Side-chain chemistry at an antibody interface with a DUF721 domain

A surface that mixes positive, negative and nonpolar groups poses a difficult chemical problem, because a side chain suited to one patch may be ill suited to the next. The site considered here, on a DUF721 domain-containing protein from Gammaproteobacteria, is of this kind. Its strands carry arginines beside glutamates, and its helical face sets phenylalanine and proline among further charges.

The target sequence, possibly a single domain of the protein, is: MASDRRREGRRAARVVKDLLEERHRPRNALERLVKHAALRESWTEQLRAVLPPAIAPHCSVGDMDGARLTIHVVDSSWATRLRFELPKVEPALRALGDFAAVEEIRIRTAP

The starting binder, an antibody Fv, is: VH: EVKLVESGGDLVKPGGSLKLSCAASGFTVSGYDMSWVRQTPDKRLEWVATISDDGGKTYYPDSVKGRFTISRDNAKNTLYLQIDSLKSEDTAIYFCARLIHFGVMKYWGQGTSVTVSS VL: DIVMTQSPATLSVTPGDRVSLSCRASQTVSDFLHWYQQKSHESPRLLIKFVSTLISGIPSRFSGSGSGSDFTLSINSVEPEDVGVYYCQNTLNKHTTFGGGTKLEIK

Predicted structure:
Amino acid sequence: MASDRRREGRRAARVVKDLLEERHRPRNALERLVKHAALRESWTEQLRAVLPPAIAPHCSVGDMDGARLTIHVVDSSWATRLRFELPKVEPALRALGDFAAVEEIRIRTAP
Amino acid sequence: EVKLVESGGDLVKPGGSLKLSCAASGFTVSGYDMSWVRQTPDKRLEWVATISDDGGKTYYPDSVKGRFTISRDNAKNTLYLQIDSLKSEDTAIYFCARLIHFGVMKYWGQGTSVTVSS
Amino acid sequence: DIVMTQSPATLSVTPGDRVSLSCRASQTVSDFLHWYQQKSHESPRLLIKFVSTLISGIPSRFSGSGSGSDFTLSINSVEPEDVGVYYCQNTLNKHTTFGGGTKLEIK
């Protein structure tokens, strides 16, 4: 029983790794959802690495669609602080490969 | 491809009204902050209205506040500028723009000409 | 409203010259300063955002510098196609304003 769950967990982790590394094409709606969630997690980690530490926990990547990056922020106070950091943050983010094509950043508050 | 096309500019008398349109293609107007900017005959640029992508908040400079109304029709994917109580100083080419950051205007239409003359 | 003052009003140059266009804000606008080019019979074109970030597709001879309330657009070797009017814009708050423009022309 416990070994079956551990084996299932390792198999699922390999599929996510293979999807991110493009070794495994998503074949159904579930695999597409998993890849999209893993991408947002990876992008959020990269975003937070270039943000000031005080702001980083309050921000996440919502979507990246071509040249447009959408950043979700927990409330309007943190959104205002992020806005004033964008001139420094955007160049640092574009130096990363996944964000090199970004030309516009949209900030949205999530309820 | 992002494309913006203004229309509805005309020759009008002082005190009249006019509604400008900006037809958008390549994106959905409700998803972006959008603005109107006018260029007067002396080539000065003046921002005259912004509508936010989130909740439709609107902003105007004092020079046009109360007379200008920005709006959008999501079904027609079109931005509007209603101009009431037209004055001679409203004579300009009116551009619509899609913003990429707060107030930063990367995508512009070709403009529509408004002339206010007695 | 924040007043943006550009100088000179007109700049007459020879191709190959290095030129600098000045923009001064009536108060600090931090890094919320942008530059546009408008060629004859065209719409404005965004060149530079946030003082110094060159927009994709804009020639590298364009650069921006400055901070706070005092900003410069530089063209390190003017080309004939650079003729037009250059505008600065502040976006510190939602009530954005433009400078009066600098006309660049060839002698």

Binder residues carry the prefix H: or L: for the heavy or light chain, target residues carry none, and numbering runs sequentially along each chain. All structures and outcomes are model predictions, and experiments might show otherwise.

At the outset, the heavy chain meets Arg68, Arg106 and the stretch from Glu103 to Ile105, while the light chain lies against Arg83, Phe84 and Pro87. Both reach Glu90. Each round tests one or more replacements against the reference, the best design so far, which is initially the starting binder.

Carrying aspartate in place of H:Phe102, the binder is predicted to bind better than the reference. The phenylalanine, in CDR-H3, only grazes Arg83, whereas the aspartate rests against it and forms a salt bridge. Giving this positive charge a partner probably explains the gain, and the variant becomes the reference.

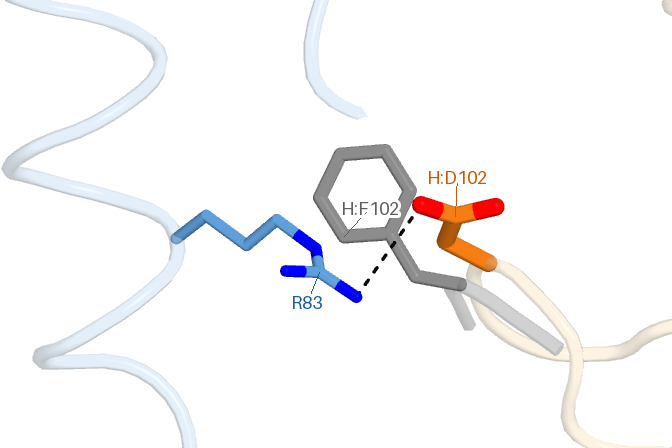
Aspartate in place of H:Phe102 beside Arg83, with the old side chain gray, the new one orange and target residues blue. Here and below, any dashes link polar atoms that lie close in one sampled model; some don't hold up in repeat predictions, and the text doesn't count them.

With aspartate in place of H:Arg98, the binder is predicted to bind far less readily. This CDR-H3 arginine forms a salt bridge with Glu104, and the variant has no reliably modelled placement on the target. Reversing the charge presumably turns attraction into repulsion. Arginine is retained.

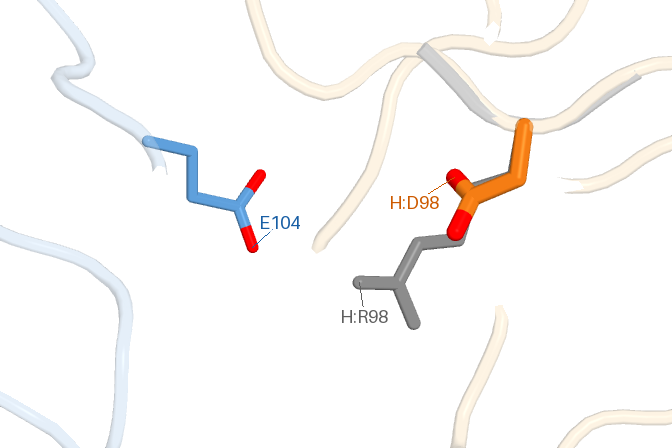
Aspartate in place of H:Arg98 near Glu104, with the variant overlaid on the earlier pose.

Assessed with leucine in place of L:Ser30, tyrosine in place of L:Phe50 and glutamine in place of L:Leu92, the binder falls far below the reference in predicted binding. Positions 30 and 92 both lie against Phe84 beforehand; the new leucine scarcely reaches it, and the glutamine keeps only the backbone hydrogen bond to Arg83. The tyrosine still meets Pro87. Poorer coverage of Phe84 may matter, but no single replacement can be blamed, and all are discarded.

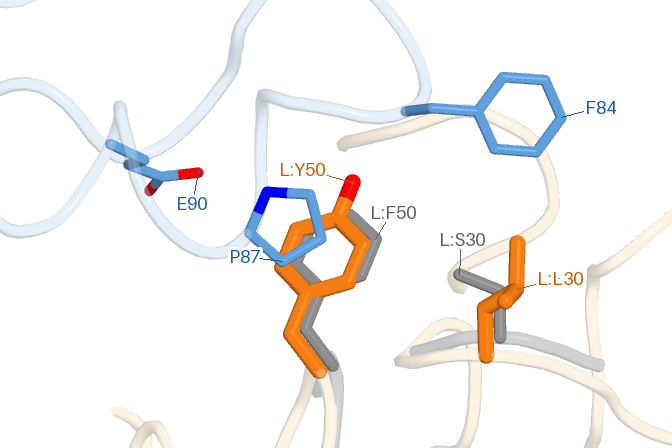
Tyrosine in place of L:Phe50 and leucine in place of L:Ser30, with Phe84, Pro87 and Glu90.

The next round puts histidine in place of L:Leu92, and the predicted outcome is a steep decline. In CDR-L3, leucine covers Phe84 while its backbone hydrogen-bonds to Arg83. Histidine loses that bond and makes only glancing contact with Phe84, and L:Phe32 shifts from Arg83 to Pro87. The flat, polar ring seems to fit this nonpolar spot badly, so leucine stays.

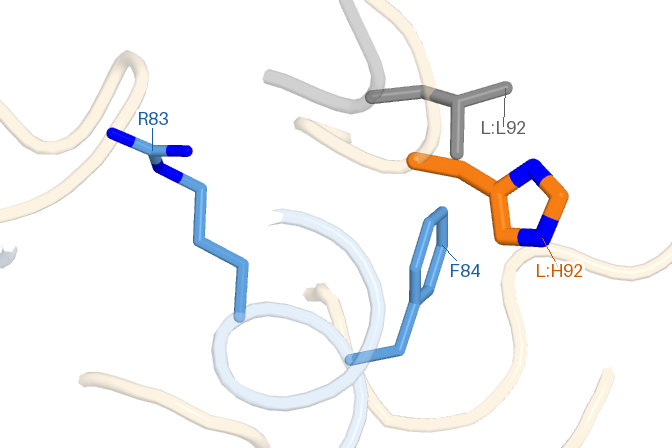
Histidine in place of L:Leu92, with Arg83 and Phe84.

Carrying glutamate in place of L:Asp31, the binder is essentially unchanged in predicted binding. Both acids lie against Pro87 from CDR-L1, so the extra methylene apparently adds little. The reference stands.

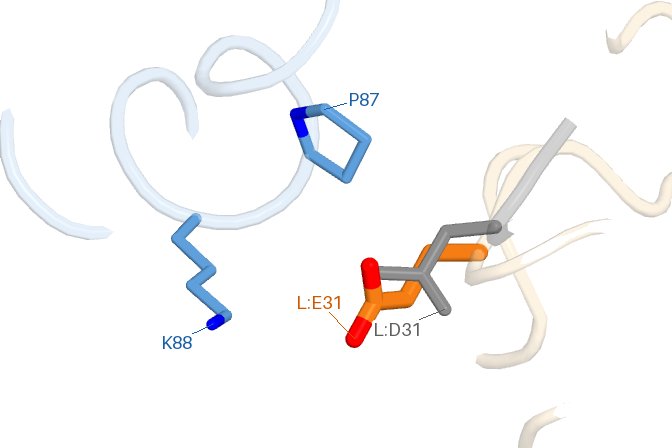
Glutamate in place of L:Asp31, with Pro87 and Lys88.

With arginine in place of L:Leu92, the binder is expected to bind less readily. The backbone bond to Arg83 and the contact with Phe84 both survive, and L:Phe32 gains Pro87, so the contacts do not explain the loss. Arginine's aliphatic stem may partly imitate leucine while its charge sits poorly near Arg83. It is not adopted.

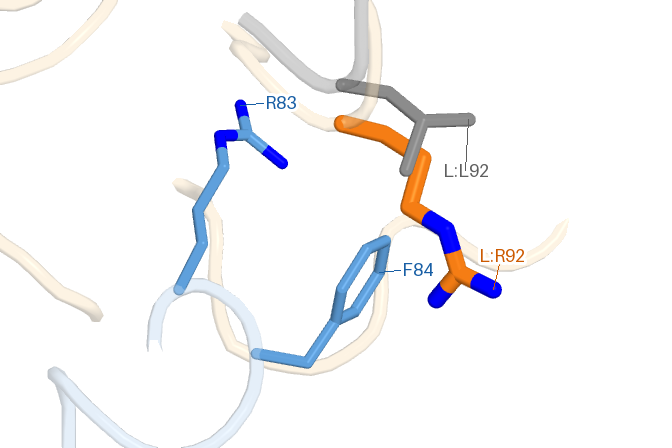
Arginine in place of L:Leu92, with Arg83 and Phe84.

Assessed with aspartate in place of H:Ile100, the binder underperforms the reference by a wide predicted margin. The isoleucine, in CDR-H3, leans on Glu104, and without it no dependable complex is modelled. A loss of nonpolar bulk and the arrival of an acid near Glu103 and Glu104 could both contribute. Isoleucine remains.

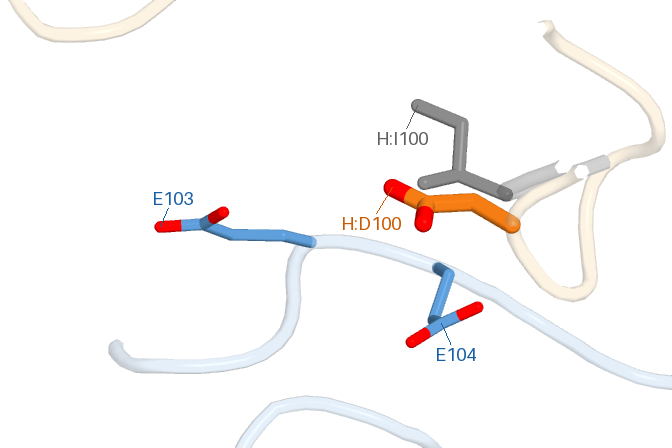
Aspartate in place of H:Ile100 near Glu103 and Glu104, with the variant overlaid on the earlier pose.

Another round places threonine in place of L:Phe50, and the computed result is a large decline. The CDR-L2 ring lies on Pro87, a favorable pairing of aromatic and proline rings, whereas threonine makes no lasting contact. H:His101 also loses its hydrogen bond to Glu90 and its contact with Glu104, which suggests that the ring helps seat the whole Fv. Phenylalanine is kept.

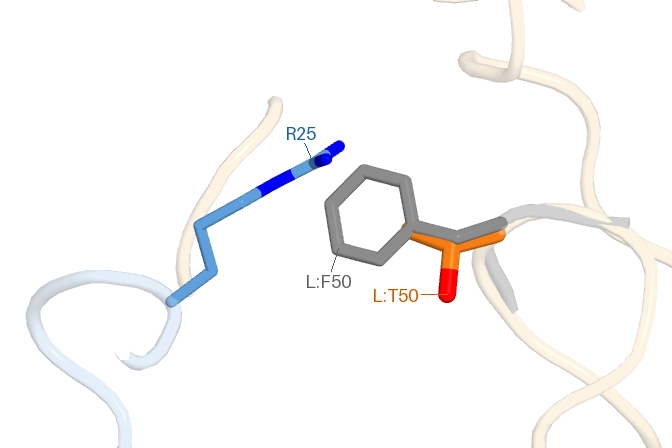
Threonine in place of L:Phe50 with target Arg25, the old binder being overlaid on the new pose.

Carrying serine in place of H:Arg98, the binder is severely impaired in predicted binding. The salt bridge to Glu104 is forfeited, and again no trustworthy pose emerges. Since serine is neutral, repulsion cannot be the whole explanation at this position; the arginine itself appears necessary, and it stays.

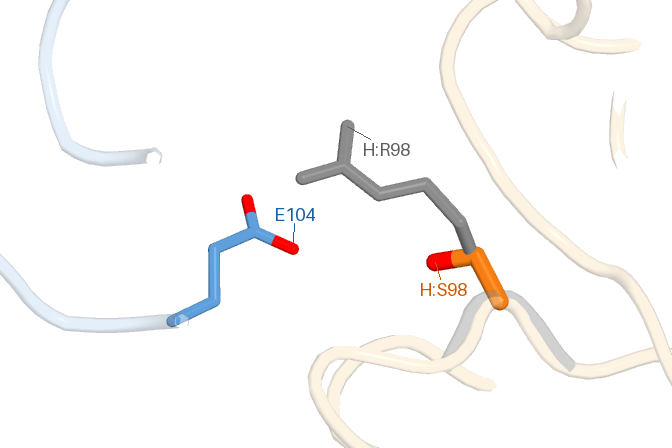
Serine in place of H:Arg98 near Glu104, with the variant overlaid on the earlier pose.

With leucine in place of L:Phe32, the binder is predicted to bind less readily. The CDR-L1 ring spans Arg83 and Phe84, while leucine meets Phe84 and Pro87. A new backbone bond from H:Asp102 to Arg83 and a contact between L:Phe50 and Leu86 do not compensate. An aromatic face probably suits the arginine better than an aliphatic group does, and the reference is unchanged.

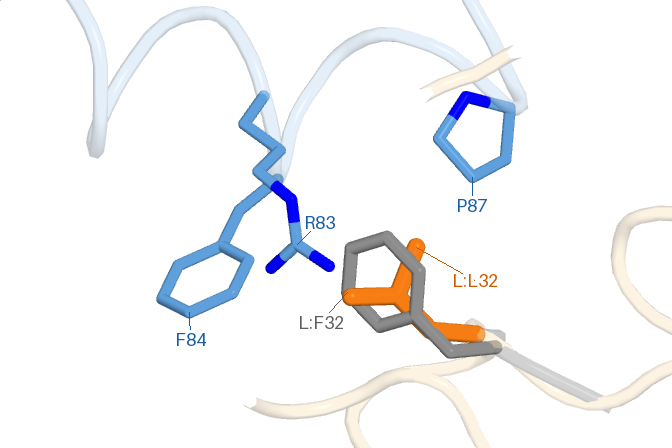
Leucine in place of L:Phe32, with Arg83, Phe84 and Pro87.

Assessed with tyrosine in place of L:Ser30, the binder underperforms the reference in predicted binding. Both residues touch Phe84, but H:Asp102 no longer lies snugly against Arg83. The bulky ring may displace the binder a little, although the contacts leave this uncertain. Tyrosine is set aside.

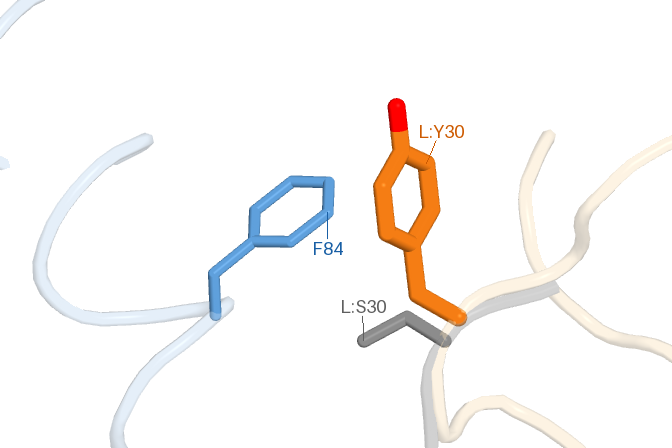
Tyrosine in place of L:Ser30 beside Phe84.

The following round introduces glutamine in place of L:Thr53, and the predicted outcome is an improvement. This CDR-L2 threonine has no persistent contact. Glutamine reaches the helix, lying against Pro91 and hydrogen-bonding to Arg94 and the backbone of Pro87, as its long arm and donor–acceptor amide allow. L:Phe32 also gains Pro87. These additions seem to outweigh the loss of the salt bridge between H:Asp53 and Arg68 and the approach of L:Lys49 to the like-charged Arg94. The variant becomes the reference.

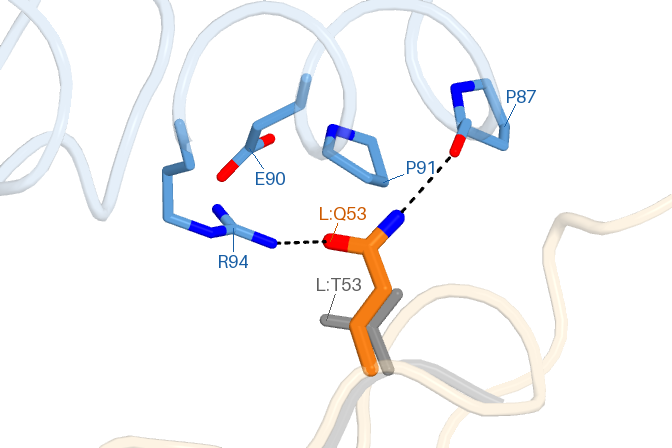
Glutamine in place of L:Thr53, with Pro87, Glu90, Pro91 and Arg94.

Carrying leucine in place of H:Gly31, glutamate in place of H:Asp53 and threonine in place of H:Lys106, the binder is greatly impaired in predicted binding. Position 31 keeps its backbone bonds to Arg68 and Arg106, and position 53 its salt bridges to Arg106 and Arg108. Threonine, however, loses the lysine's salt bridge to Glu103. That is the likeliest cause, but it is not tested alone, and none of the replacements is kept.

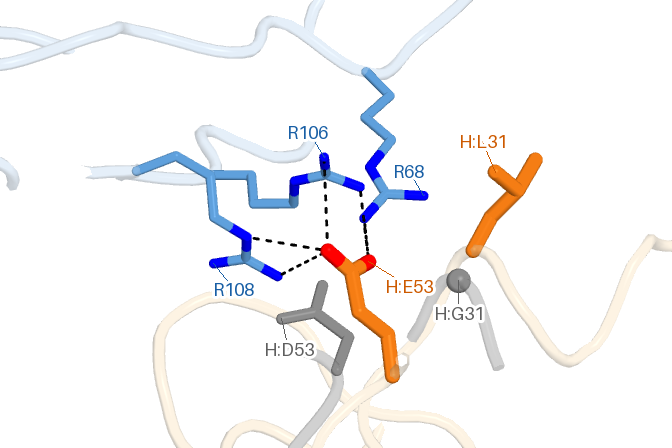
Glutamate in place of H:Asp53 and leucine in place of H:Gly31, with Arg68, Arg106 and Arg108.

With glutamate in place of H:Gly31, the binder is expected to bind much as before. This CDR-H1 position holds Arg68 and Arg106 through its backbone in either case, which may explain the tolerance. H:Asp53 regains its salt bridge to Arg68 and adds a backbone bond to Arg108, without evident benefit. Glycine stays.

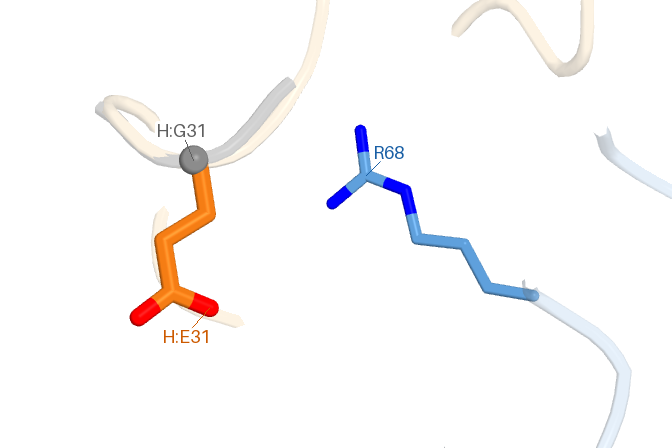
Glutamate in place of H:Gly31 beside Arg68.

Assessed with glutamine in place of H:His101, aspartate in place of L:Ser30 and tyrosine in place of L:Asp31, the binder outperforms the reference in predicted binding. Glutamine preserves the hydrogen bond to Glu90 and the contact with Ile105 but releases Glu104. The aspartate touches Phe84, which serine no longer does steadily in this reference, and tyrosine covers Lys88 as well as Pro87. L:Gln53 gains Glu90, while L:Phe32 loses Pro87. Broader coverage of the helix may be responsible, though the credit cannot be divided. All three enter the reference.

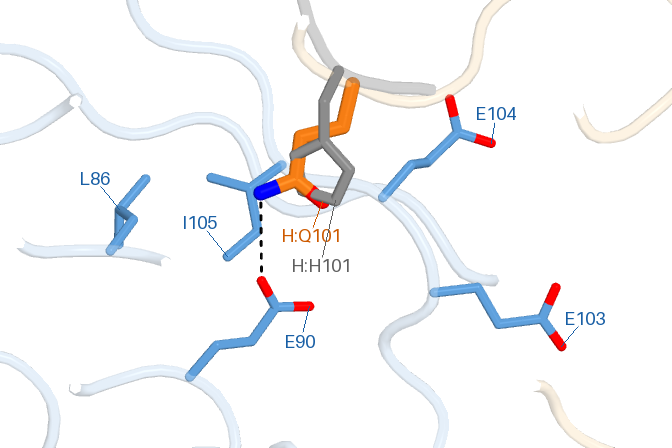
Glutamine in place of H:His101, with Leu86, Glu90, Glu103, Glu104 and Ile105.

A further round puts isoleucine in place of H:Asp102, and the computed outcome is a decline. Isoleucine still rests on Arg83 but cannot form the salt bridge, and L:Asp30 leaves Phe84. New contacts of H:Ile100 with the Ile105 backbone, L:Phe32 with Pro87 and L:Ile55 with Glu103 do not make up the difference. Aspartate thus surpasses both nonpolar residues tried here, probably through its charge, and is retained.

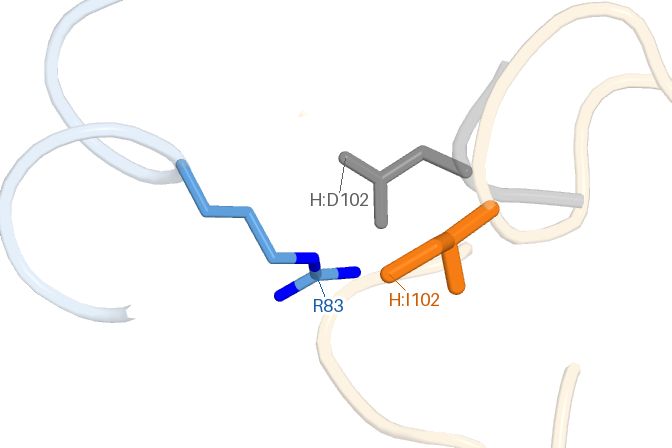
Isoleucine in place of H:Asp102 beside Arg83.

Carrying threonine in place of L:Phe32, the binder is heavily impaired in predicted binding. The ring's hold on Arg83 and Phe84 disappears, as do the backbone bonds from L:Thr91 and L:Leu92 to Arg83 and the contact of L:Leu92 with Phe84. L:Ser56 gains a backbone bond to Glu103, to little avail. Threonine costs more than leucine, suggesting that bulk here also steadies CDR-L3 on the helix. Phenylalanine stays.

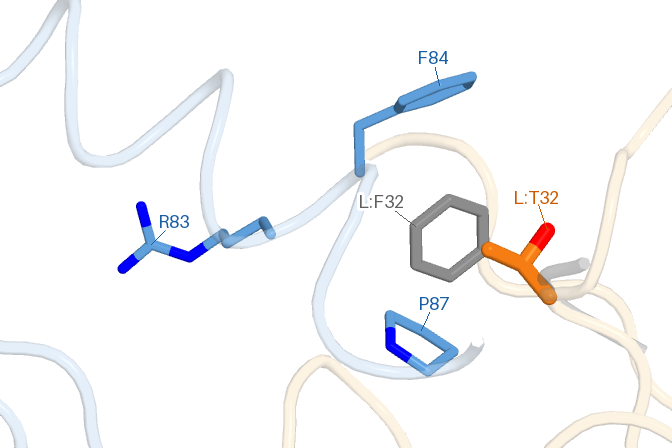
Threonine in place of L:Phe32, with Arg83, Phe84 and Pro87.

With threonine in place of H:Ile100, the binder is predicted to bind much less readily. Where isoleucine lies against Glu104, the variant yields no credible placement. Threonine is uncharged and similarly branched, so what it shares with aspartate, smaller size and greater polarity, is the probable fault. The reference stands.

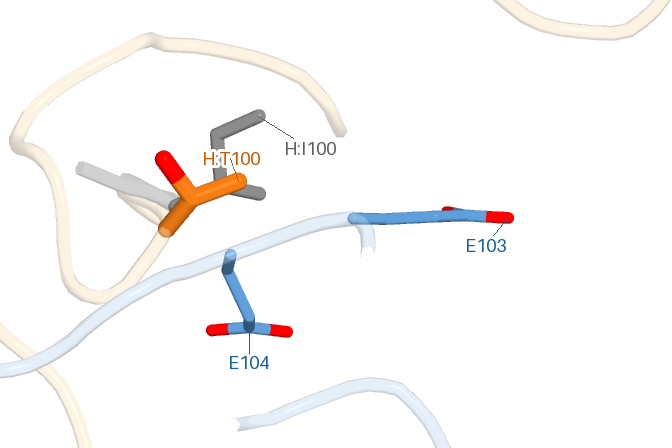
Threonine in place of H:Ile100 near Glu103 and Glu104, with the variant overlaid on the earlier pose.

The best design overall carries H:Gln101, H:Asp102, L:Asp30, L:Tyr31 and L:Gln53. Its interface is modelled with confidence, and it is predicted to bind far better than the starting Fv.

Its sequence is: VH: EVKLVESGGDLVKPGGSLKLSCAASGFTVSGYDMSWVRQTPDKRLEWVATISDDGGKTYYPDSVKGRFTISRDNAKNTLYLQIDSLKSEDTAIYFCARLIQDGVMKYWGQGTSVTVSS VL: DIVMTQSPATLSVTPGDRVSLSCRASQTVDYFLHWYQQKSHESPRLLIKFVSQLISGIPSRFSGSGSGSDFTLSINSVEPEDVGVYYCQNTLNKHTTFGGGTKLEIK

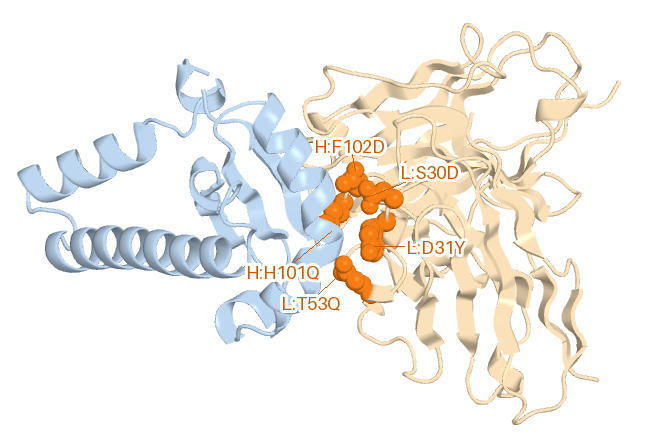
The whole final complex, with the target pale blue, the binder pale orange and side chains that differ from the start as orange spheres.

Against the target's acidic stretch, the predictions favor arginine at H:98 and nonpolar isoleucine at H:100, both facing Glu104, and less certainly lysine at H:106 for Glu103. Along the helix they favor an acid at H:102 for Arg83, phenylalanine at L:32 and leucine at L:92 around Arg83 and Phe84, an aromatic ring at L:50 on Pro87, and glutamine at L:53 reaching Pro91 and Arg94. H:Gln101, L:Asp30 and L:Tyr31 are supported only as a set. The predictions disfavor small polar residues at H:98, H:100, L:32 and L:50, nonpolar residues at H:102, histidine or arginine at L:92, and tyrosine at L:30. The target appears to want its charges matched and its nonpolar helical patch kept covered.